The target was peptide deformylase from Gammaproteobacteria.

Target sequence: MALLEILKYPDPRLRIKAQPVVSIDDELRRIAEDMYETMYDSCGVGLAGTQVNIHQRIFTMDVSEARDQRICVLNPEILHKEGIQYEAEGCLSVGGGAYDKVERALKVRLRGMDLDGKTFEIEAEGLMAVCIQHEIDHLNGILFIDHLSRLKQDRIRKKIVKSERRE

Starting minibinder sequence: QHYSDDDVMEVFKKDRRIFNTIYAFKMRGLSREEFYQALKEKGLLNSPEIKDDGMLQAILEYMENFHIYF

Predicted complex (target, then binder):
């Protein structure tokens, strides 16, 4: 089990659209375990394959209050969206302390596949619904900052440059 | 002395209970003082990874500025 490198905006690999998982093997299971450990080590509630240079449609999440209910989702598909919420988001792949409100569906019905190849569905709302939408965006090469105004995006870029100089 | 966010993250890696407490309290919308009391109640103020008062203050500041990351 190893920590994976998290790609940082503006790395162009964050823009690669992930391909469907077509087979589930022991390498994919190992990738999922490494993604879990990377997610927890980075104190994130979710992690998409795109963020760790894995260009397959896979993401992990654990939004539970106790941080002990991890989920791995292959080939995620949102079947239904309902309502609106406007909560602030940060991203493990966007530095400089970037954090801003993004409009998301309040509730989503998610279909995915687990690492045993079994299809499942999740009815999610609130933070879990935000996480699902955020991670699926990553798989489509979309970052949360893409939903923000040009002015806010410019502020984020400036903060990233400032924080990189400090490092 | 002054600790960076990276120093605080190293504490979290060695004692994840501290970060899990931050996360739970942020989910509930609780204050810095309530968070401090939770660390005290859980015995986490005595974690060997919180080496001095400077590290404790860095953790409290991290909690106040903490945002959920996806």
């Amino acid at each position: 089990m190893a920590l994976l490198e998290i790609l940082k905006y503006p790395d162009p690999r964050l823009r690669i659209k992930a391909q469907p998982v077509v087979s589930i093997d022991d390498e994919l299971r190992r990738i999922a375990e490494d993604m879990y450990e990377t997610m927890y080590d980075s104190c994130g509630v979710g992690l998409a394959g795109t963020q760790v240079n894995i260009h397959q449609r896979i993401f992990t999440m654990d939004v539970s209050e106790a941080r002990d209910q991890r989920i791995c989702v292959l080939n995620p598909e949102i079947l239904h969206k309902e309502g609106i919420q406007y909560e602030a988001e940060g991203c493990l792949s966007v530095g400089g302390g970037a954090y801003d409100k993004v409009e998301r569906a309040l509730k989503v019905r998610l279909r995915g596949m687990d690492l045993d190849g079994k299809t499942f569905e999740i009815e999610a709302e609130g933070l879990m619904a935000v996480c699902i939408q955020h991670e699926i965006d990553h798989l489509n090469g979309i970052l949360f900052i893409d939903h923000l105004s040009r002015l806010k995006q410019d502020r984020i870029r400036k903060k990233i440059v400032k924080s990189e100089r400090r490092e | 002395q002054h600790y960076s966010d990276d120093d605080v993250m190293e504490v979290f890696k060695k004692d994840r209970r501290i970060f899990n407490t931050i996360y739970a309290f942020k989910m509930r919308g609780l204050s810095r003082e309530e968070f401090y009391q939770a660390l005290k109640e859980k015995g986490l103020l005595n974690s060997p990874e919180i080496k001095d008062d400077g590290m404790l203050q860095a953790i409290l500041e991290y909690m106040e500025n903490f945002h959920i990351y996806f």

Nothing here was measured experimentally; all structures and binding effects are computational predictions.

Under the M9R+Y69Q variant of trial 1, interaction with the target was predicted to be favoured over the starting design. In the binder's C-terminal loop, Gln69 kept the tyrosine's backbone hydrogen bond with target Val45 and its packing on Gly90 and Leu92, but replaced packing on Cys91 with a hydrogen bond to that residue's backbone. In the binder's first helix, Arg9 gave up the methionine's contacts with target Ser42 and Cys43, while binder Arg16 gained packing on target Tyr40. The new hydrogen bond may have helped, although neither substitution was tested alone. Both were carried forward in the parent sequence, the best design so far.

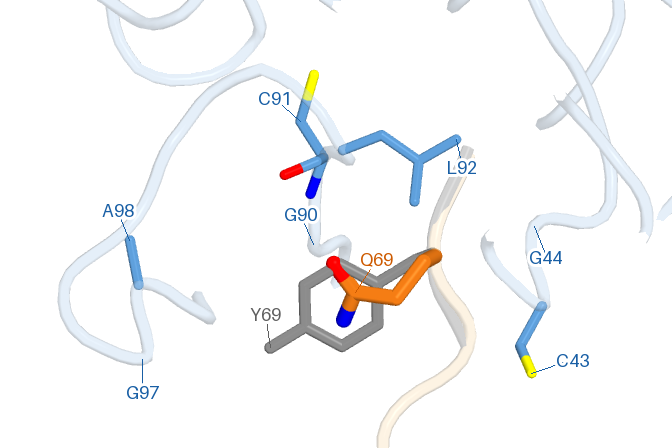
Y69Q is shown near target Gly90, Cys91 and Leu92, with the old side chain in gray, the new one in orange and target residues in blue. Here and below, any dashes link polar atoms that lie close in one sampled model; the description keeps to bonds found in a majority of the models.

For the Y23F+M27E+Q69Y variant of trial 2, predicted binding deteriorated sharply. In the binder's second helix, Phe23 still lay against target Val45, Val63, Glu65 and Arg67, but had no hydroxyl to bond with the Val63 backbone. Binder Glu27 lost the methionine's contact with target Leu127, a nonpolar neighbour ill suited to a carboxylate, and binder Tyr69 lost the hydrogen bond to target Cys91. Salt bridges to target Glu37 and Glu65 also disappeared, so the damage could have had several sources.

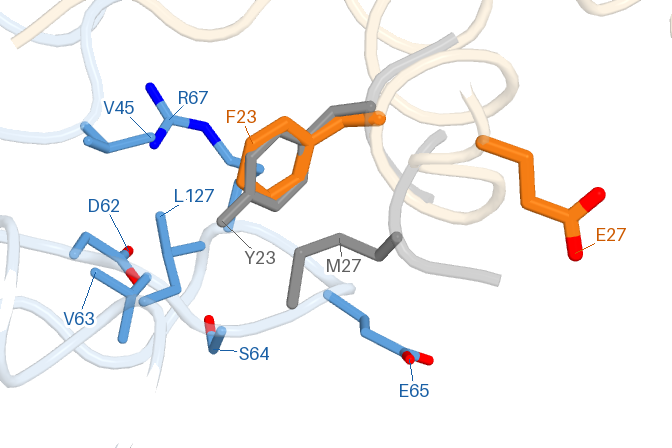
Y23F and M27E are shown with target Val45, Val63, Glu65, Arg67 and Leu127.

Trial 3 tried I68P; binding held steady, per the model. In the binder's terminal loop, proline preserved the isoleucine's packing on target Val45 and Leu127 and its backbone hydrogen bond with Gly90. The backbone of binder Phe70 gained a hydrogen bond to target Gln51, while binder His67 lost one to target Tyr99. These changes may have offset each other, and the parent sequence was retained.

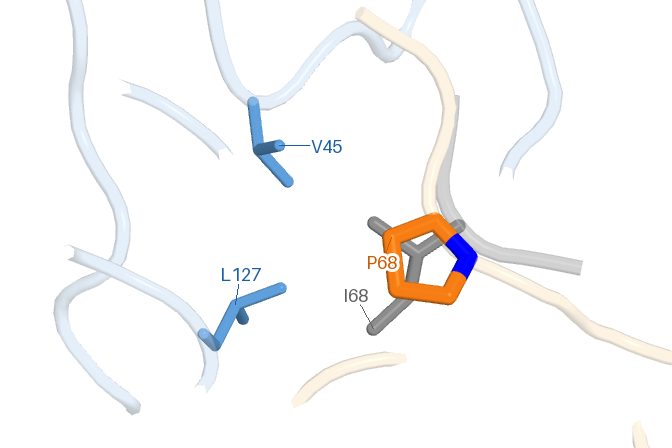
I68P is shown beside target Val45 and Leu127.

Under N20I+Y23G in trial 4, the modelled interaction was strongly disfavoured. Binder position 20 shifted its contact from target Arg67 to Ala66. Binder Gly23 only grazed target Glu65 and Arg67, where the tyrosine had supplied broad packing and a hydrogen bond. New contacts elsewhere came with losses at target Glu37 and Asp41. Glycine both removes the ring and tends to destabilise a helix, which made it a plausible cause, though its effect was not isolated.

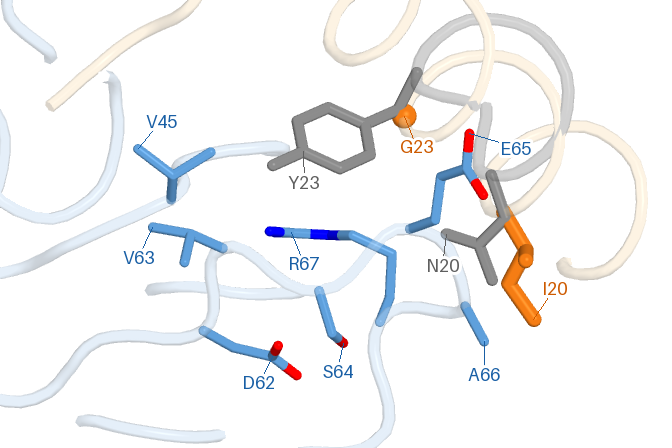
Y23G and N20I are shown with target Val45 and the stretch from Asp62 to Arg67.

For the F25V variant of trial 5, predicted binding improved. Position 25 lay in the binder's second helix, and neither phenylalanine nor valine made a lasting contact with the target, so the contacts did not explain the gain. An effect on the binder's own packing was one possibility. Val25 joined the parent sequence.

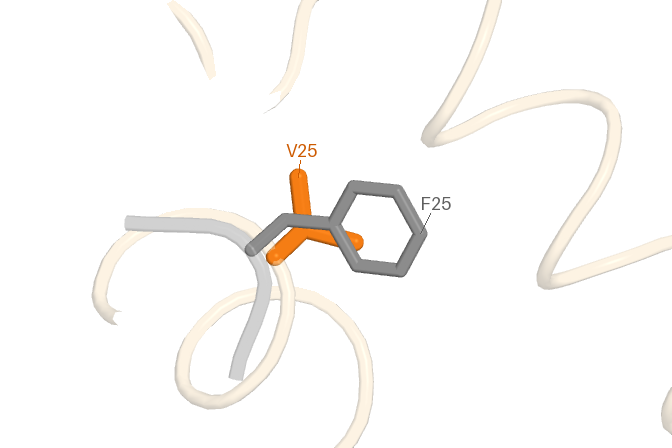
F25V is shown with no target residue close enough to be drawn.

Trial 6 tried R16L+Y23L+F70Y; modelled binding dropped steeply. In the binder's second helix, Leu16 lost the arginine's salt bridge with target Glu37 and its packing on Tyr40. Binder Leu23 still reached target Val45 and Arg67, but no longer Val63 or Glu65. At the binder's C-terminus, Tyr70 kept the phenylalanine's packing partners while bringing a hydroxyl into a largely nonpolar pocket. Either the lost helix contacts or the cost of burying that hydroxyl could have contributed.

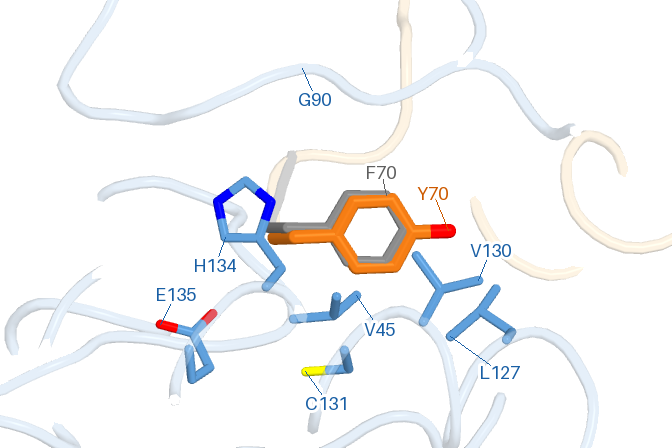
F70Y is shown among target Val45, Leu127, Val130, Cys131, His134 and Glu135.

Under R16A+I68V in trial 7, interaction with the target was computed to be disfavoured. Both substitutions shortened a binder side chain. Ala16 could reach neither Glu37 nor Tyr40 of the target, and Val68 kept target Val45 but lost Leu127. Binder Met27 also came away from target Leu127. Gains elsewhere, including a backbone hydrogen bond between binder Phe70 and target Leu92, apparently did not make up for the missing charge pair and thinner packing.

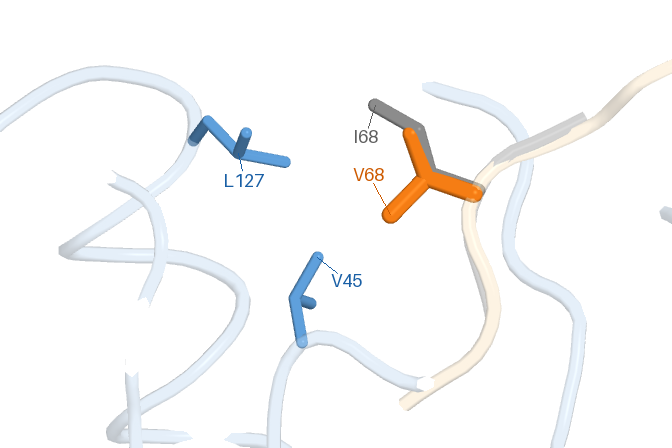
I68V is shown next to target Val45 and Leu127.

For F12Y+R28E in trial 8, predicted binding deteriorated greatly. In the binder's first helix, Tyr12 rested on target Cys43 just as phenylalanine had. In the second helix, Arg28 had formed a salt bridge with target Glu65, whereas Glu28 placed a negative charge beside that same carboxylate. The bridge from binder Arg16 to target Glu37 was lost too. Charge repulsion was a reasonable explanation, although a cost from Tyr12 could not be excluded.

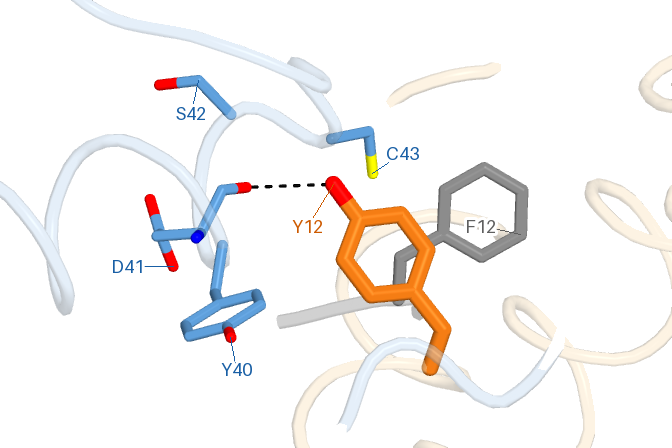
F12Y is shown with target Tyr40, Asp41, Ser42 and Cys43.

Trial 9 tried I68P again, now alongside Val25; computed binding held about level. Binder Pro68 covered target Val45 and Leu127 as isoleucine had, suggesting that its compact nonpolar ring was an adequate replacement. Binder Phe70 gained backbone hydrogen bonds to target Gln51 and Leu92, while binder Met27 lost contact with target Leu127. The parent sequence stayed as it was.

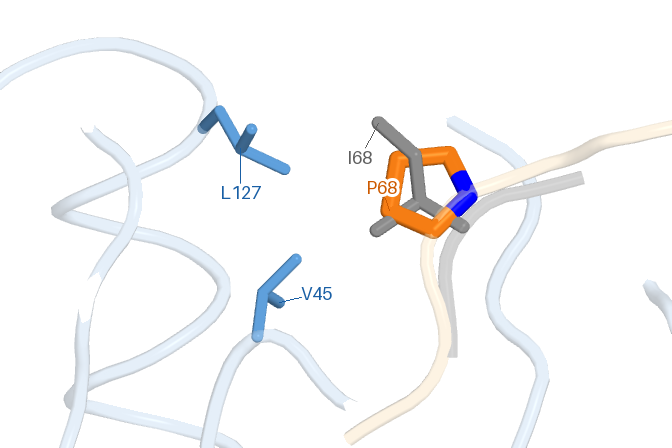
I68P is shown against target Val45 and Leu127.

Under F19R+N20W+F70L in trial 10, the predicted interaction was heavily disfavoured. Binder Phe70 had nestled among target Val45, Glu89, Leu127, Val130, Cys131 and His134, and the smaller leucine no longer reached Leu127 or Val130. In the binder's second helix, Arg19 kept contact with target Cys43 and added a hydrogen bond to the Asp41 backbone, while Trp20 stayed on target Arg67. However, binder Phe12 lost target Cys43, and binder Lys13 lost its salt bridge with target Asp41. An underfilled pocket and a disturbed first helix may both have mattered.

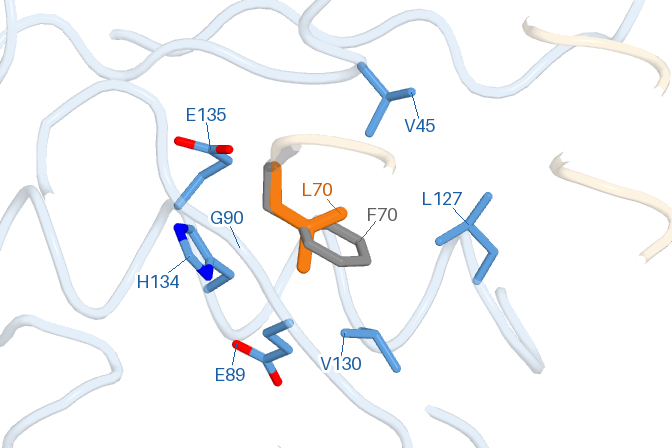
F70L is shown among target Val45, Glu89, Leu127, Val130 and His134.

For R16K+M27F+R28M in trial 11, binding was expected to deteriorate severely. Binder Lys16 retained a positive charge yet held neither Glu37 nor Tyr40 of the target, which suggested that arginine's reach and flat guanidinium group mattered there. Binder Phe27 touched target Leu127 as methionine had, while binder Met28 lost the salt bridge and only brushed target Glu65. The share of each substitution remained unresolved.

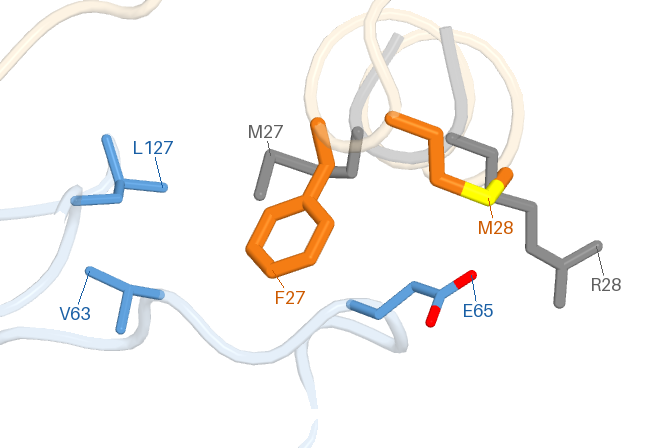
M27F and R28M are shown with target Val63, Glu65 and Leu127.

Trial 12 tried R16K+Y23D; binding fell far below that of the parent sequence, per the model. The binder could not be placed reliably on the target, so no new contacts could be read. On chemical grounds, a short, charged aspartate would be a poor substitute for the ring of binder Tyr23 and might repel target Glu65, but that remained an inference.

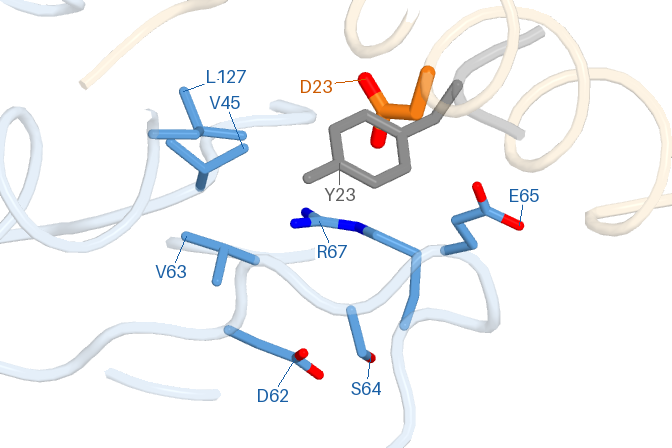
Y23D is shown with target Val45, Asp62, Val63, Glu65 and Arg67.

Under R9M+F66W+I68P in trial 13, interaction with the target was predicted to be favoured. Binder Met9 regained the packing on target Ser42 and Cys43 that arginine had lacked. In the binder's terminal loop, Trp66, like the phenylalanine before it, made no stable target contact. Binder Pro68 kept target Leu127, left Val45 and gained a backbone hydrogen bond with Gly90. Nearby, binder His67 gained packing on target Ala88, and the Phe70 backbone bonded to target Gln51 and Leu92. Since I68P alone had been neutral, the gain presumably came from the other substitutions or from the combination. All three entered the parent sequence.

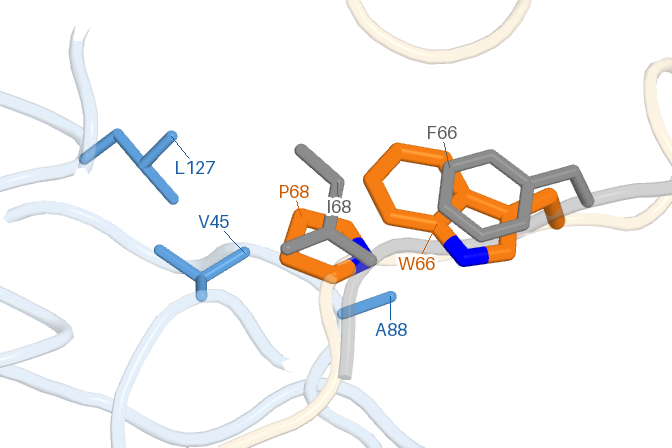
I68P and F66W are shown with target Val45, Ala88 and Leu127.

For the Q37E variant of trial 14, predicted binding persisted essentially unchanged. This position sat in the binder's third helix, where neither glutamine nor glutamate engaged the target. The added charge seemed to be tolerated away from the interface, and it was not carried forward.

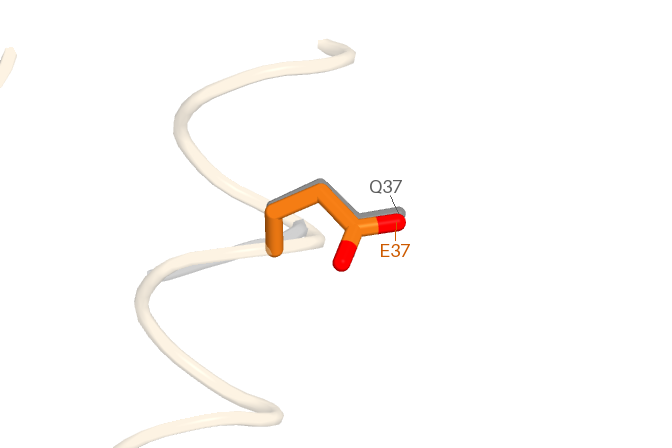
Q37E is shown on the binder, with no target residue near enough to appear.

Trial 15 tried A24R+K40E+Q69F; modelled binding dropped. In the binder's second helix, Arg24 leaned on target Glu65, which alanine had scarcely reached, while position 40 in the third helix stayed out of contact. Binder Phe69 kept the backbone bond with target Val45 and lay against Gly90, Cys91 and Leu92, but could not reproduce the glutamine's hydrogen bond to the Cys91 backbone. This agreed with trials 1 and 2 in suggesting a preference for an amide over an aromatic ring, though position 69 was never changed alone.

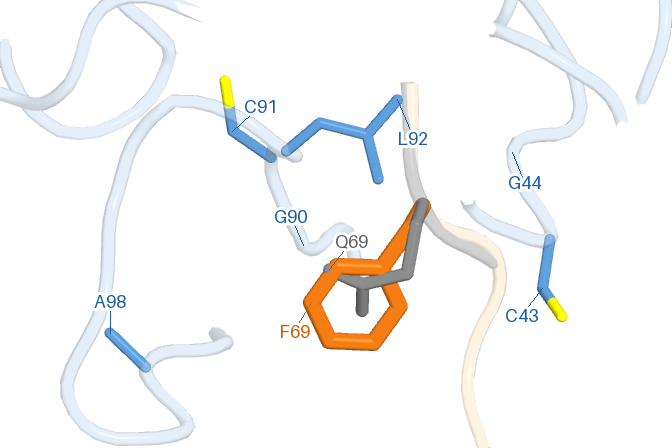
Q69F is shown near target Cys43, Gly44, Gly90, Cys91 and Leu92.

Under F12M in trial 16, the computed interaction was largely unaffected. Binder Met12 packed against target Cys43 as phenylalanine had, so this contact appeared to need only a nonpolar side chain of suitable size. The parent sequence kept Phe12.

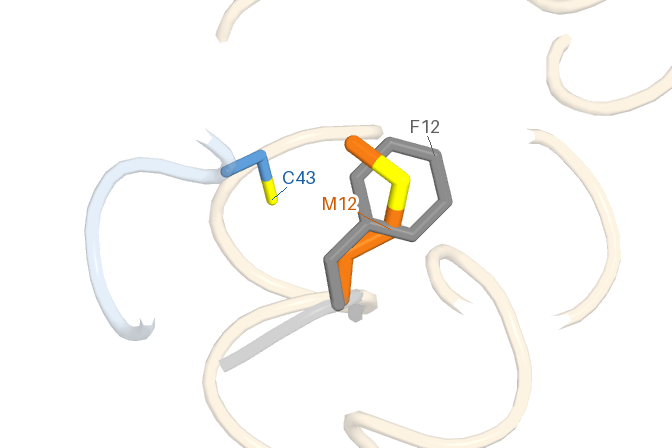
F12M is shown beside target Cys43.

For N20D+R28Q+F70I in trial 17, predicted binding deteriorated sharply. Binder Asp20 added a salt bridge with target Arg67, while binder Gln28 exchanged the salt bridge with target Glu65 for a hydrogen bond. Binder Ile70 kept backbone bonds with target Gly90 and Leu92 and picked up Glu135, but lost Glu89, Leu127 and Val130. As with leucine earlier, incomplete filling of the pocket was a likely contributor, and the new charge pair did not rescue the variant.

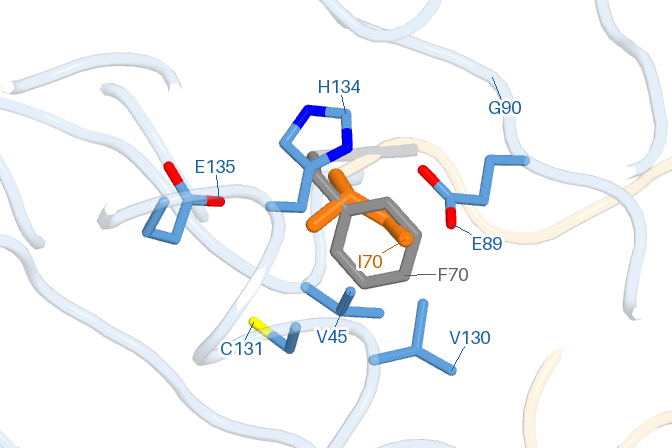
F70I is shown among target Val45, Glu89, Val130, Cys131, His134 and Glu135.

Trial 18 tried R28N; binding held steady, per the model. Binder Asn28 replaced the arginine's packing and salt bridge on target Glu65 with a hydrogen bond. The bridge therefore seemed dispensable when a polar contact remained, and its loss alone was unlikely to explain the large drops in trials 8 and 17. The parent sequence kept Arg28.

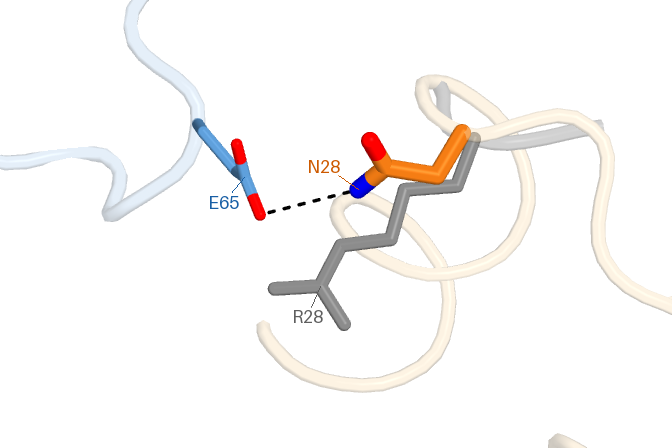
R28N is shown beside target Glu65.

The best design overall came from trial 13 and was predicted to bind far better than the start. It differed from the start by F25V+F66W+I68P+Y69Q, position 9 having returned to methionine.

Final sequence: QHYSDDDVMEVFKKDRRIFNTIYAVKMRGLSREEFYQALKEKGLLNSPEIKDDGMLQAILEYMENWHPQF

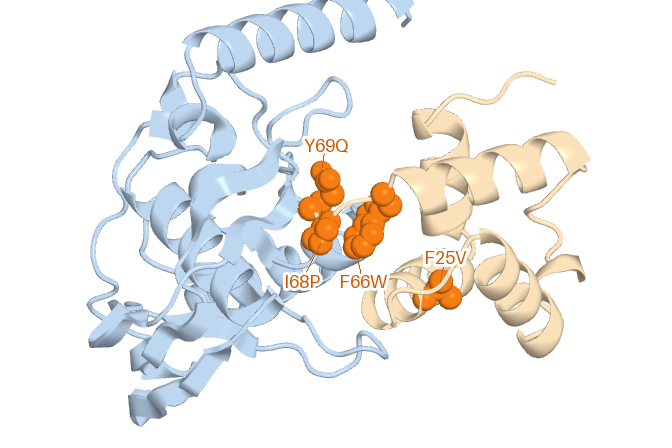
The whole final complex is shown with the target in pale blue, the binder in pale orange and the side chains that differ from the start as orange spheres.

The predictions favoured a binder whose terminal loop formed backbone hydrogen bonds with target Val45, Gly90 and Leu92 and set Phe70 in the pocket lined by target Leu127, Val130, Cys131 and His134. In that binder loop, they favoured glutamine at 69, able to bond to the target's Cys91 backbone, and proline or isoleucine at 68, covering target Leu127. Along the binder's helices, they favoured Tyr23 for its ring and its hydroxyl bond to target Val63, Arg16 against target Glu37 and Tyr40, and arginine or asparagine at 28 facing target Glu65. Nonpolar side chains at binder positions 9, 12 and 19 covered target Cys43, while Lys13 paired with target Asp41 and Met27 lay on target Leu127. Binder Val25 helped without any lasting contact.

The predictions disfavoured variants that replaced the binder's Arg16, Tyr23 or Phe70, even with close relatives, put glutamate at 27 or 28, or placed an aromatic ring at 69. Those substitutions always came with others, so the best supported warnings were those that recurred most often: against giving up Arg16, Tyr23 or Phe70.